The surface that the binder covered on its target, an RNA polymerase sigma-70 factor from Flavobacteriaceae, was made mostly of helices and the loops beside them, with a mixture of nonpolar, polar and charged side chains. The binder was a helical miniprotein of 63 residues. Nothing was measured in a laboratory: every structure and outcome was computed.

Target sequence: MYKGKQHPRSLEGFKSLFDTLYPPLCLFANKYLNDMDTAEDIVQEVFIKVWEQDIQYINFYAAKSFFYKSVRNRCLDYLKSKYHRSVIQSPDIDFEKIVTEEFFLTQLTIIDTYSQLETAIKQLPTKCERIIRLSLNEYTIKEIADELAISKNTVKSQKRIAYEKLRHSLGSLLNIF

Starting binder sequence: SLSRAEQLLVAAVPGGNPKLFRLVVAILYPPKGEDAGDEGERRRVERSEPEFRAIAERLRRAR

This is the structural model for those sequences.
């Protein structure tokens, strides 16, 4: 019997958390590990533990905070185990830096910035978004014009409008910093 | 010249993703009429690439 669509215990609620958090969590873990396969394994382990322990959250922000902190802690434990603190440390890992709250908040801010850019792209007018997505797939202005059955001048003007809207959408982020 | 927030935006581009890198350059340095075509865009990316790589590398090392 379902407890509700937004409840983490329900399959629908759990899938919603997974679909929303899994991709950025993997990128975040990779900032610590520089090994995407291990990053994915660690993130998957956290999701499995949440499901098995029926962990409840007051809201999405609380869930997000729990997942990022849990993944960070497991990444640090993995690195400490792999490199032995008492014998030899990898010279390409600065353990004193990566254990700090400052490093954590910096990596989280980078991932949030990328997520905001993707959200801003999705909020563009449909024509603008289509043009930006085609441009990201290396379509030239002529190819975009042909694909969308519009003039090359229209493609250029719509790209300019899209960049202006993206810059404006990200302006509140820039003002915060 | 780039603010801290702009530097973080550059660092959010995964290393080696030229498509997303081109988008970030276009956001930060909007095309002008005389430079609005594909060639102008390519030149802006080429001029920006060394600086943006240095920024991304510095922030990846957290320095």
């Amino acid at each position: 019997m379902y407890k509700g669509k937004q409840h983490p215990r329900s399959l629908e609620g759990f899938k919603s958390l997974f679909d929303t958090l899994y991709p950025p969590l993997c990128l975040f873990a990779n900032k610590y590990l520089n090994d995407m396969d291990t990053a994915e394994d660690i993130v998957q382990e956290v999701f499995i533990k949440v499901w098995e322990q029926d962990i409840q959250y007051i809201n999405f922000y609380a869930a997000k905070s729990f997942f990022y902190k849990s993944v960070r802690n497991r990444c640090l434990d993995y690195l400490k185990s792999k490199y032995h603190r008492s014998v030899i440390q990898s010279p390409d890992i600065d353990f004193e830096k990566i254990v700090t709250e400052e490093f954590f908040l910096t990596q989280l801010t980078i991932i949030d910035t990328y997520s905001q850019l993707e959200t801003a792209i999705k909020q563009l007018p449909t024509k603008c978004e289509r043009i930006i997505r085609l441009s990201l797939n290396e379509y030239t202005i002529k190819e975009i014009a042909d694909e969308l059955a519009i003039s090359k001048n229209t493609v250029k003007s719509q790209k300019r409008i899209a960049y202006e809207k993206l810059r404006h959408s990200l302006g509140s982020l820039l003002n915060i910093f | 010249s780039l603010s801290r927030a702009e530097q973080l935006l550059v660092a959010a581009v995964p290393g080696g993703n030229p498509k997303l890198f081109r988008l970030v350059v276009a956001i930060l340095y909007p095309p002008k009429g005389e430079d609005a075509g594909d060639e102008g865009e390519r030149r802006r990316v080429e001029r920006s690439e060394p600086e943006f790589r240095a920024i991304a590398e510095r922030l990846r090392r957290a320095r």

Below, Lys31 and all residues numbered above 100 belong to the target, and the rest to the binder.

## Trial 1: Pro31 and Asp38

With serine in place of Pro31 and lysine in place of Asp38, the predicted interaction was undermined relative to the starting design. One substitution loosened a binder loop and the other reversed a charge in helix 3. Neither design could be placed reliably on the target, so contacts offered no explanation.

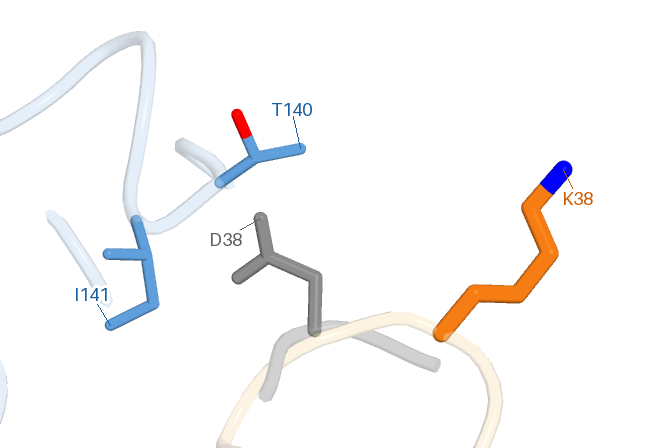
Lysine in place of Asp38 near target Thr140 and Ile141, with the old side chain gray, the new one orange and target residues blue. Dashes in these pictures mark polar contacts in a single prediction; the text follows the consensus of the predictions, so the two can differ.

## Trial 2: Leu8 and Leu9

The variant with isoleucine in place of Leu8 and valine in place of Leu9 performed about on par with the starting design in the prediction. These helix 1 positions previously had no dependable placement; now Ile8 rested on target Leu174 and Val9 on Ile176. The nonpolar contacts brought no clear advantage, and the pair was not kept.

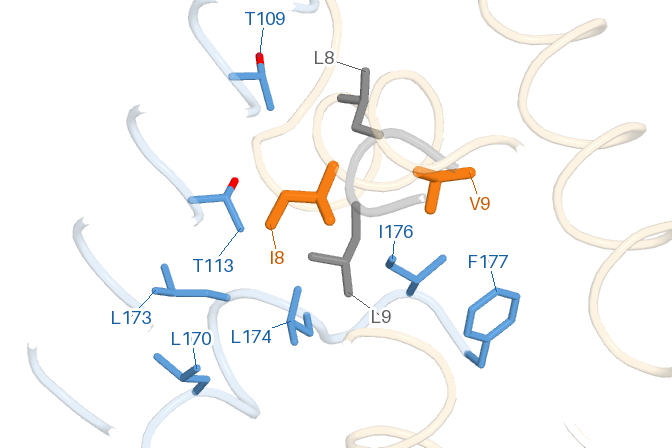
Isoleucine and valine in place of Leu8 and Leu9, with target residues including Thr113, Leu174 and Ile176.

## Trial 3: Ala12

With tyrosine in place of Ala12, the interface was predicted to become weaker than that of the starting design. A large ring replaced a methyl group in helix 1, but the binder's position was too uncertain to show whether crowding was responsible.

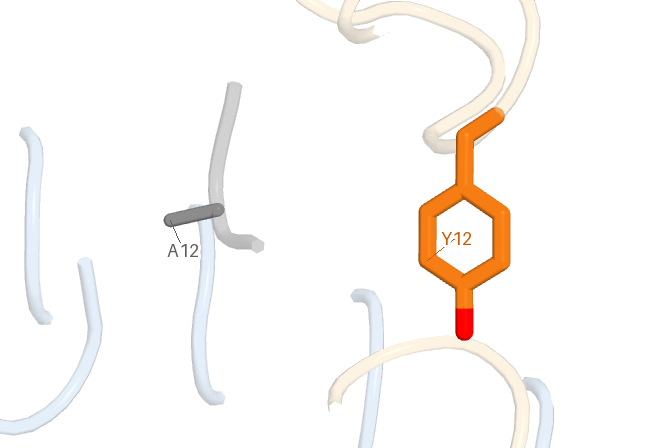
Tyrosine in place of Ala12, with the old binder laid onto the new pose and no target residue close enough to draw.

## Trial 4: Ile27 and Pro30

The binder with valine in place of Ile27 and tyrosine in place of Pro30 was predicted to engage the target less strongly than the starting design did. Helix 2 lost some nonpolar bulk and the following loop gained a ring. No trustworthy arrangement emerged to explain the result.

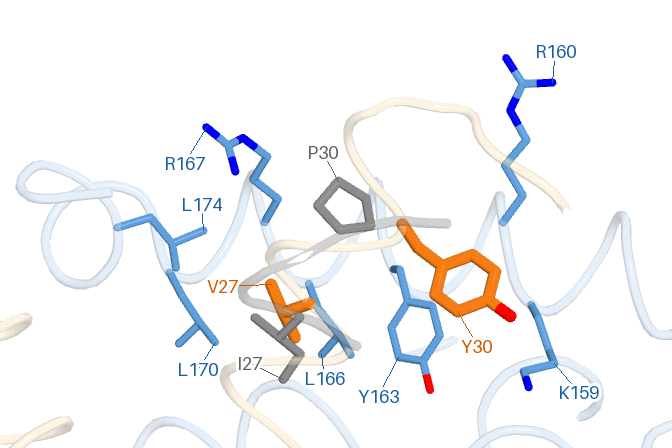
Valine and tyrosine in place of Ile27 and Pro30, with target residues including Tyr163, Leu166 and Arg167.

## Trial 5: Glu41

The binder was modified with asparagine in place of Glu41, and its predicted affinity fell below that of the starting design. Helix 3 lost a negative charge, although the uncertain docking identified no partner for either side chain.

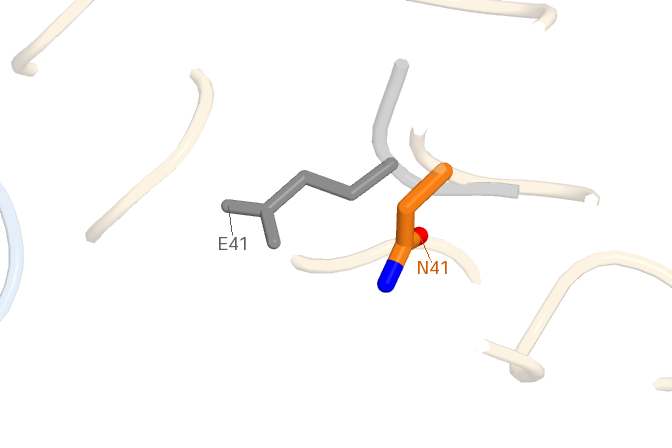
Asparagine in place of Glu41, with the old binder overlaid on the new pose and no target residue within drawing range.

## Trial 6: Leu23 and Pro30

Valine in place of Leu23, with glutamine in place of Pro30, lowered the starting design's predicted affinity. Valine is shorter than leucine and generally less suited to a helix, while glutamine makes a loop more flexible. Without a reliable complex, neither could be singled out.

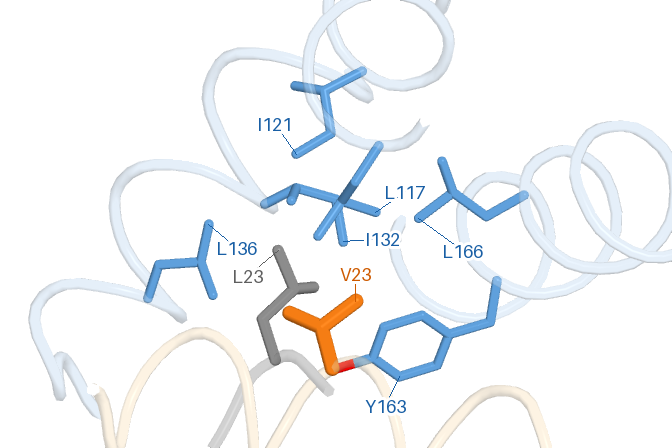
Valine in place of Leu23, with target residues including Leu117, Leu136 and Tyr163.

## Trial 7: Ala5 and Ile27

Owing to valine in place of Ala5 and tryptophan in place of Ile27, the modelled interaction was undermined. These added bulk to helices 1 and 2, but the binder's placement, and hence the cause, stayed unresolved. The starting sequence remained the best design so far.

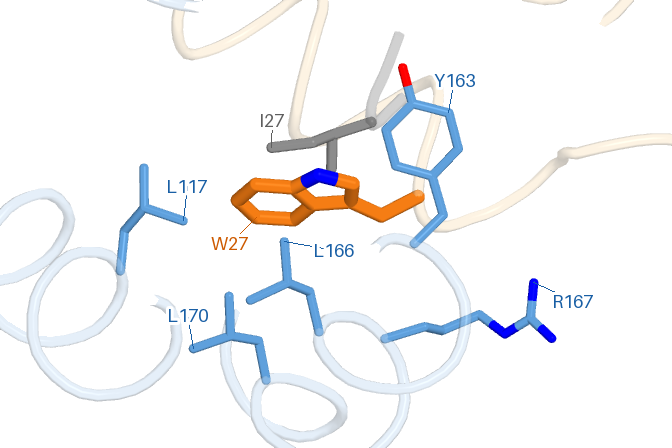
Tryptophan in place of Ile27, with target residues including Tyr163, Leu166 and Leu170.

## Trial 8: Leu8 and Asn17

The variant with isoleucine in place of Leu8 and glutamate in place of Asn17 performed far better than the starting design in the prediction, and both substitutions were carried forward. The binder now had a defined position, with Ile8 against target Thr113. From the loop after helix 1, Glu17 formed a salt bridge with target Lys31, lay against Ile110 and hydrogen-bonded to Tyr114.

Glutamate suits such a site because its carboxylate can pair with an amine and a hydroxyl while its stem covers nonpolar surface. It may have been the larger contributor, since Ile8 also appeared in the neutral trial 2, but neither substitution was tested alone.

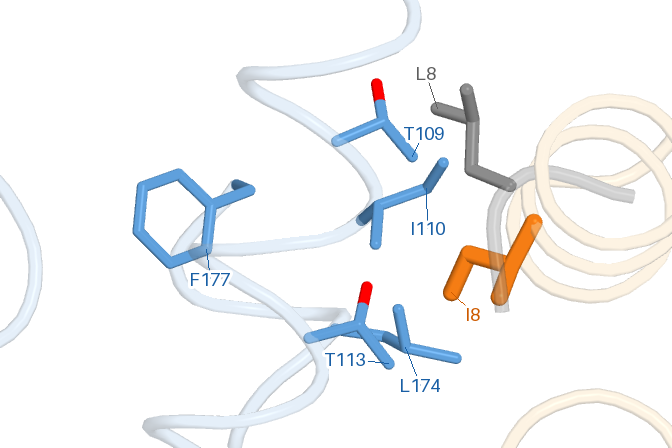
Isoleucine in place of Leu8, with target residues including Thr109, Thr113 and Leu174.

## Trial 9: Pro30

With aspartate in place of Pro30, the predicted interface became neither appreciably stronger nor weaker. The loop residue still touched target Arg167 and gained a salt bridge with Arg160. Elsewhere, binder Arg22 lost its salt bridge with Glu138, and Leu20 its backbone hydrogen bond to Tyr114. Gain and losses may have cancelled, and proline stayed.

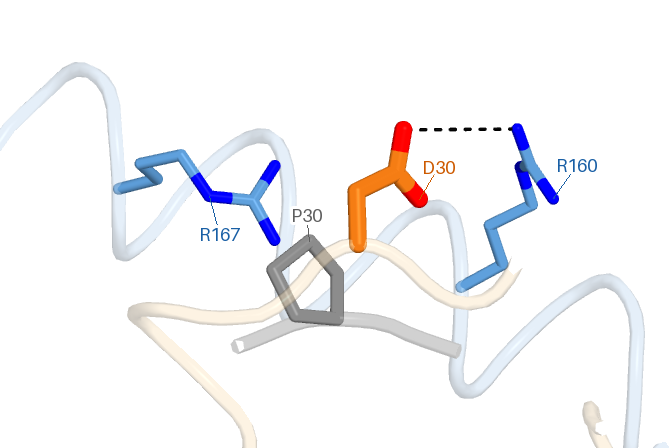
Aspartate in place of Pro30, with target Arg160 and Arg167.

## Trial 10: Leu23 and Asp38

The binder with glutamate in place of both Leu23 and Asp38 was predicted to engage the target less strongly than the best design so far. Glu38 preserved the contacts with target Thr140 and Ile141. Glu23 occupied leucine's site among Leu117, Leu136 and Tyr163, adding a hydrogen bond to the tyrosine, while binder Arg22 lost its bridge to Glu138. Placing a charge in these oily surroundings probably cost more than the hydrogen bond repaid. Neither substitution was kept.

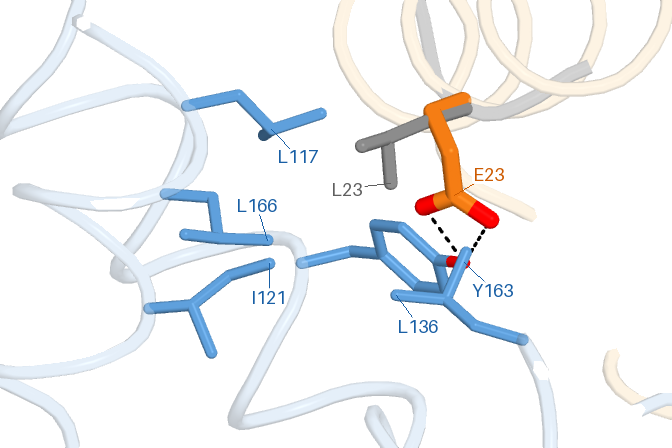
Glutamate in place of Leu23, with target residues including Leu117, Leu136 and Tyr163.

## Trial 11: Pro14

The binder was modified with glutamate in place of Pro14, and its predicted affinity rose greatly. Contacts did not explain this: proline had no lasting partner, glutamate sat near the like charge of target Glu102, and binder Leu23 lost touch with Tyr163. Proline lacks the backbone hydrogen used in helical bonding, so its removal may have benefited helix 1. Glu14 was carried forward.

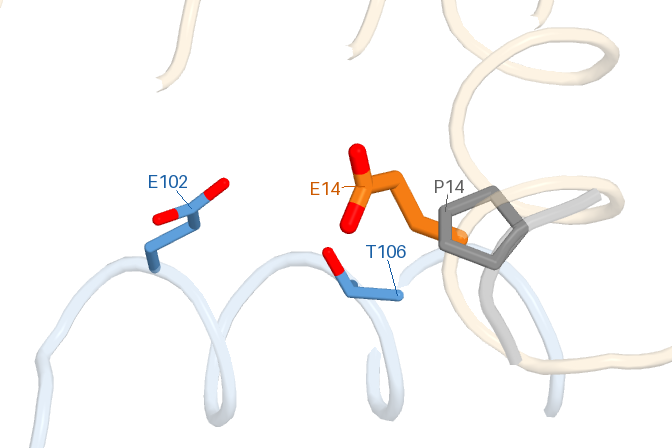
Glutamate in place of Pro14, with target Glu102 and Thr106.

## Trial 12: Glu17 and Leu20

Valine in place of Glu17, with tryptophan in place of Leu20, sharply lowered predicted affinity. Val17 touched target Tyr114 but gave up the hydrogen bond to it, the salt bridge with Lys31 and the contact with Ile110. In helix 2, Trp20 kept Tyr114 but exchanged Ile110 for Leu117 and Ile121. Lost polar pairing, excess bulk or both could account for the fall, and the pair was discarded.

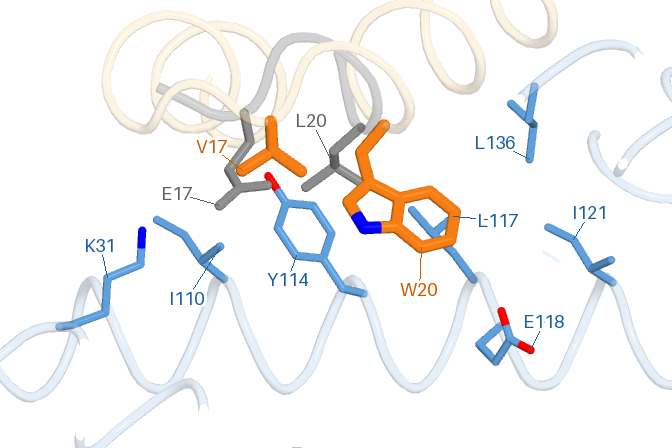
Valine and tryptophan in place of Glu17 and Leu20, with target residues including Lys31, Ile110, Tyr114 and Leu117.

## Trial 13: Arg4 and Ala11

With methionine in place of Arg4 and glutamate in place of Ala11, the predicted interaction was severely undermined. Arg4 had hydrogen-bonded to the target backbone at Leu174, Asn175 and Phe177, whereas methionine merely lay against Thr109, Thr113 and Leu174. Position 11 left Thr106 and Thr109 for Ile110 and a salt bridge with target Lys31. The changed partners suggested that helix 1 had shifted, and neither substitution was retained.

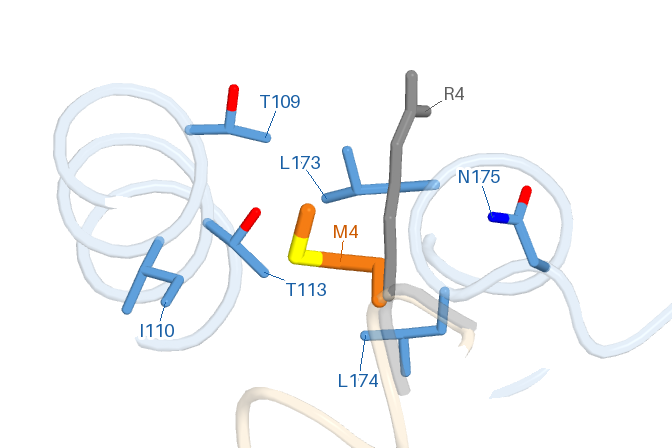
Methionine in place of Arg4, with the old binder laid onto the new pose and target residues including Thr109, Thr113 and Leu174.

## Trial 14: Leu20 and Arg22

The variant with proline in place of Leu20 and lysine in place of Arg22 was predicted to perform far worse than the best design so far. Position 20 kept target Tyr114 but lost Ile110, and binder Ile27 lost Tyr163. Lys22 formed a salt bridge with Glu138, which arginine had only grazed. Proline's disturbance of helix 2 plausibly outweighed this and other new contacts, though it was not tested alone.

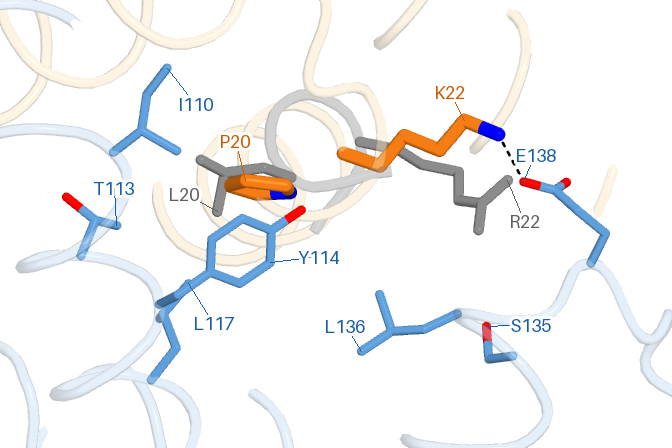
Proline and lysine in place of Leu20 and Arg22, with target residues including Ile110, Tyr114 and Glu138.

## Trial 15: Gly15 and Lys19

With threonine in place of Gly15 and tyrosine in place of Lys19, the modelled interface became much weaker. Position 15 only brushed the target in either form, while Tyr19 settled on target Leu136, which lysine had scarcely reached. These contacts did not account for the loss. The end of helix 1 may have needed glycine's small size or flexibility.

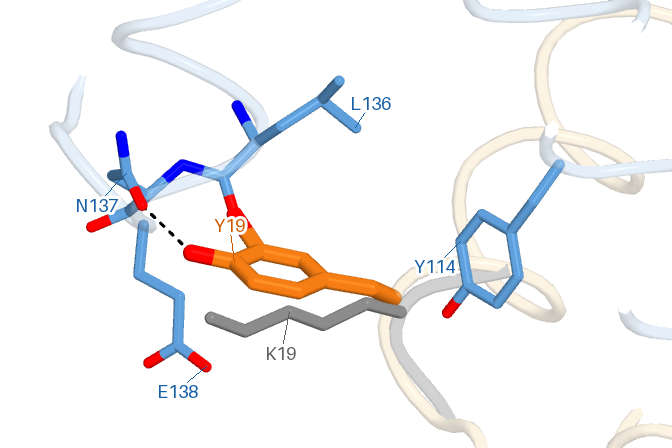
Tyrosine in place of Lys19, with target Tyr114, Leu136, Asn137 and Glu138.

## Trial 16: Asp38

The binder with tyrosine in place of Asp38 was predicted to engage the target less strongly than the best design so far. Aspartate had lain against target Thr140 and Ile141 and hydrogen-bonded to the Ile141 backbone. Tyrosine rested on Glu138 and Thr140 without that bond. Backbone amides at the start of a helix often favor a carboxylate, which would also fit the bond's survival with glutamate in trial 10. Asp38 stayed.

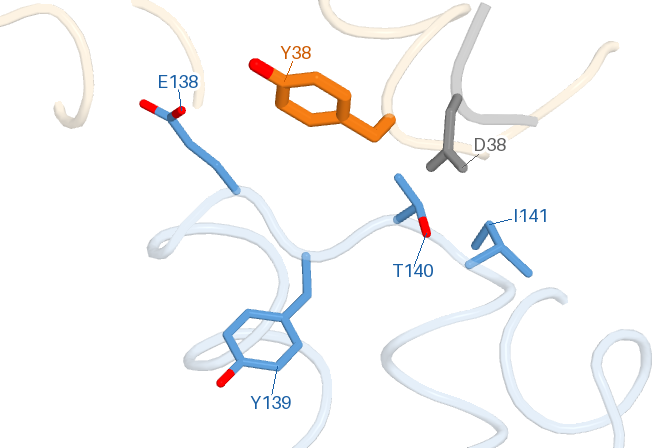
Tyrosine in place of Asp38, with target Glu138, Tyr139, Thr140 and Ile141.

## Trial 17: Ala12 and Glu41

The binder was modified with threonine in place of Ala12 and lysine in place of Glu41, and its predicted affinity fell. Position 12 skimmed target Ile110 as before. Position 41 lost its salt bridge with Lys159, and binder Asp38 lost its hold on Thr140 and Ile141. Repulsion between the lysines may have displaced helix 3, although a contribution from Thr12 could not be excluded. Both were dropped.

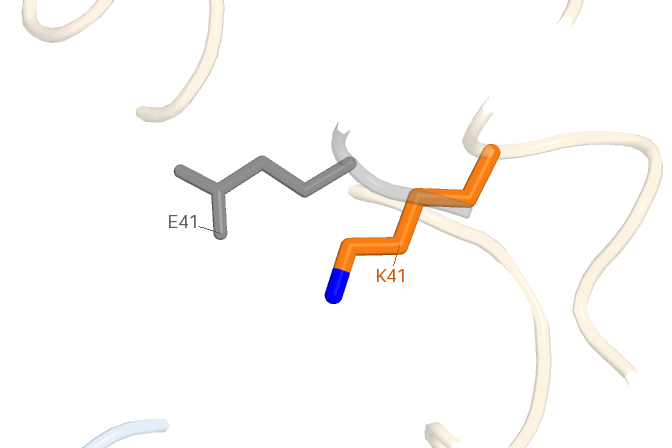
Lysine in place of Glu41, with the old binder overlaid on the new pose and no target residue near enough to draw.

## Trial 18: Glu14 and Ala26

Arginine in place of Glu14, with leucine in place of Ala26, raised predicted affinity, and both were carried forward. Where glutamate had faced a like charge, Arg14 lay against target Glu102 and formed a salt bridge. Leu26 kept alanine's contact with Tyr163 using a larger nonpolar side chain. Elsewhere, binder Leu20 gained Thr113, Ile27 lost Tyr163, and Arg22 approached the like-charged Lys159. Either charge pairing or fuller packing could have supplied the gain.

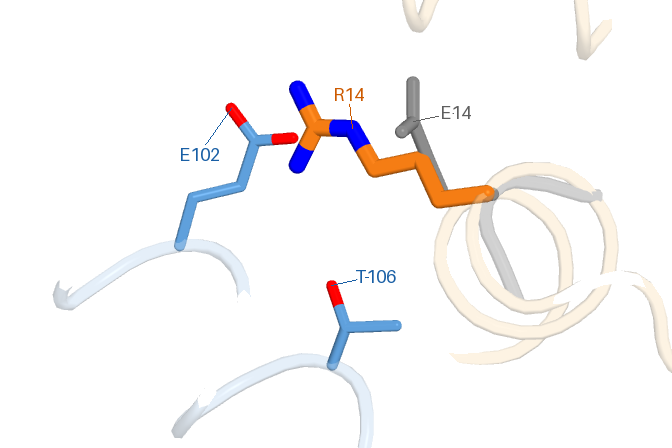
Arginine in place of Glu14, with target Glu102 and Thr106.

## Trial 19: Arg22

With serine in place of Arg22, the predicted interaction was essentially undisturbed. Serine removed the positive charge near target Lys159 and found no lasting partner of its own, suggesting that the repulsion had cost little. Arg22 stayed.

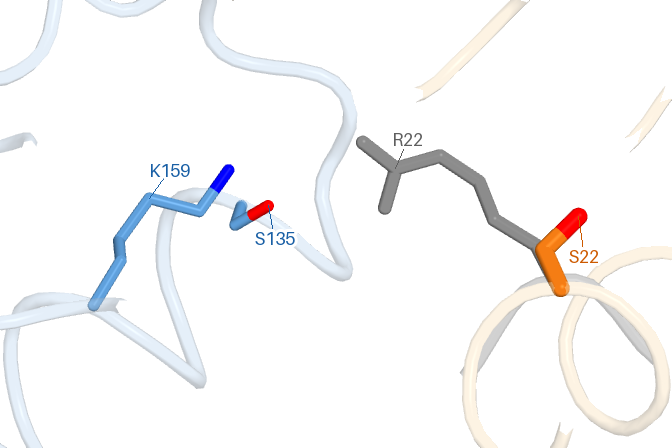
Serine in place of Arg22, with target Ser135 and Lys159.

## What the predictions favored

The best design overall came from trial 18 and was predicted to bind far better than the starting design, with a confidently modelled interface. It carried isoleucine in place of Leu8, arginine in place of Pro14, glutamate in place of Asn17 and leucine in place of Ala26.

Final binder sequence: SLSRAEQILVAAVRGGEPKLFRLVVLILYPPKGEDAGDEGERRRVERSEPEFRAIAERLRRAR

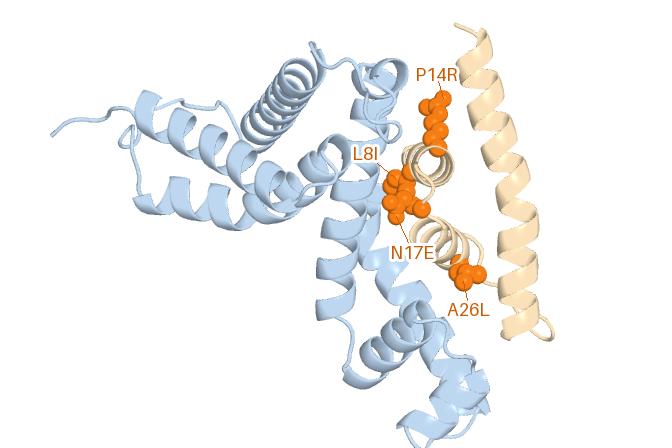
The whole final complex, with the target pale blue, the binder pale orange and side chains that differ from the start as orange spheres.

The predictions favored a nonpolar face on binder helix 2, with Leu20 against target Ile110, Thr113 and Tyr114, and Leu23 against Leu117 and Leu136. Leu26 extended it to target Tyr163, Ile27 to Leu166 and Arg167, and Leu28 to Ile176. On helix 1, Ile8 and the small Ala11 covered the target's run of Thr106, Thr109 and Thr113.

Around this center they favored matched polar groups. Acidic side chains suited binder position 17, facing target Lys31 and Tyr114; position 38, facing the Ile141 backbone; and position 41, facing Lys159 and Tyr163. Arginine suited position 4, beside target Asp112, Leu174 and Asn175, and position 14, opposite Glu102. Positions 22 and 30 tolerated serine and aspartate, respectively, without benefit.

The clearest features to avoid were proline at 14 and tyrosine at 38, each isolated by a single substitution. Paired substitutions argued less directly against a charge at 11 or 23, proline or tryptophan at 20, lysine at 41, removing Arg4 or Glu17, and enlarging Gly15 and Lys19 together. A new salt bridge did not by itself ensure stronger predicted binding when established contacts were lost.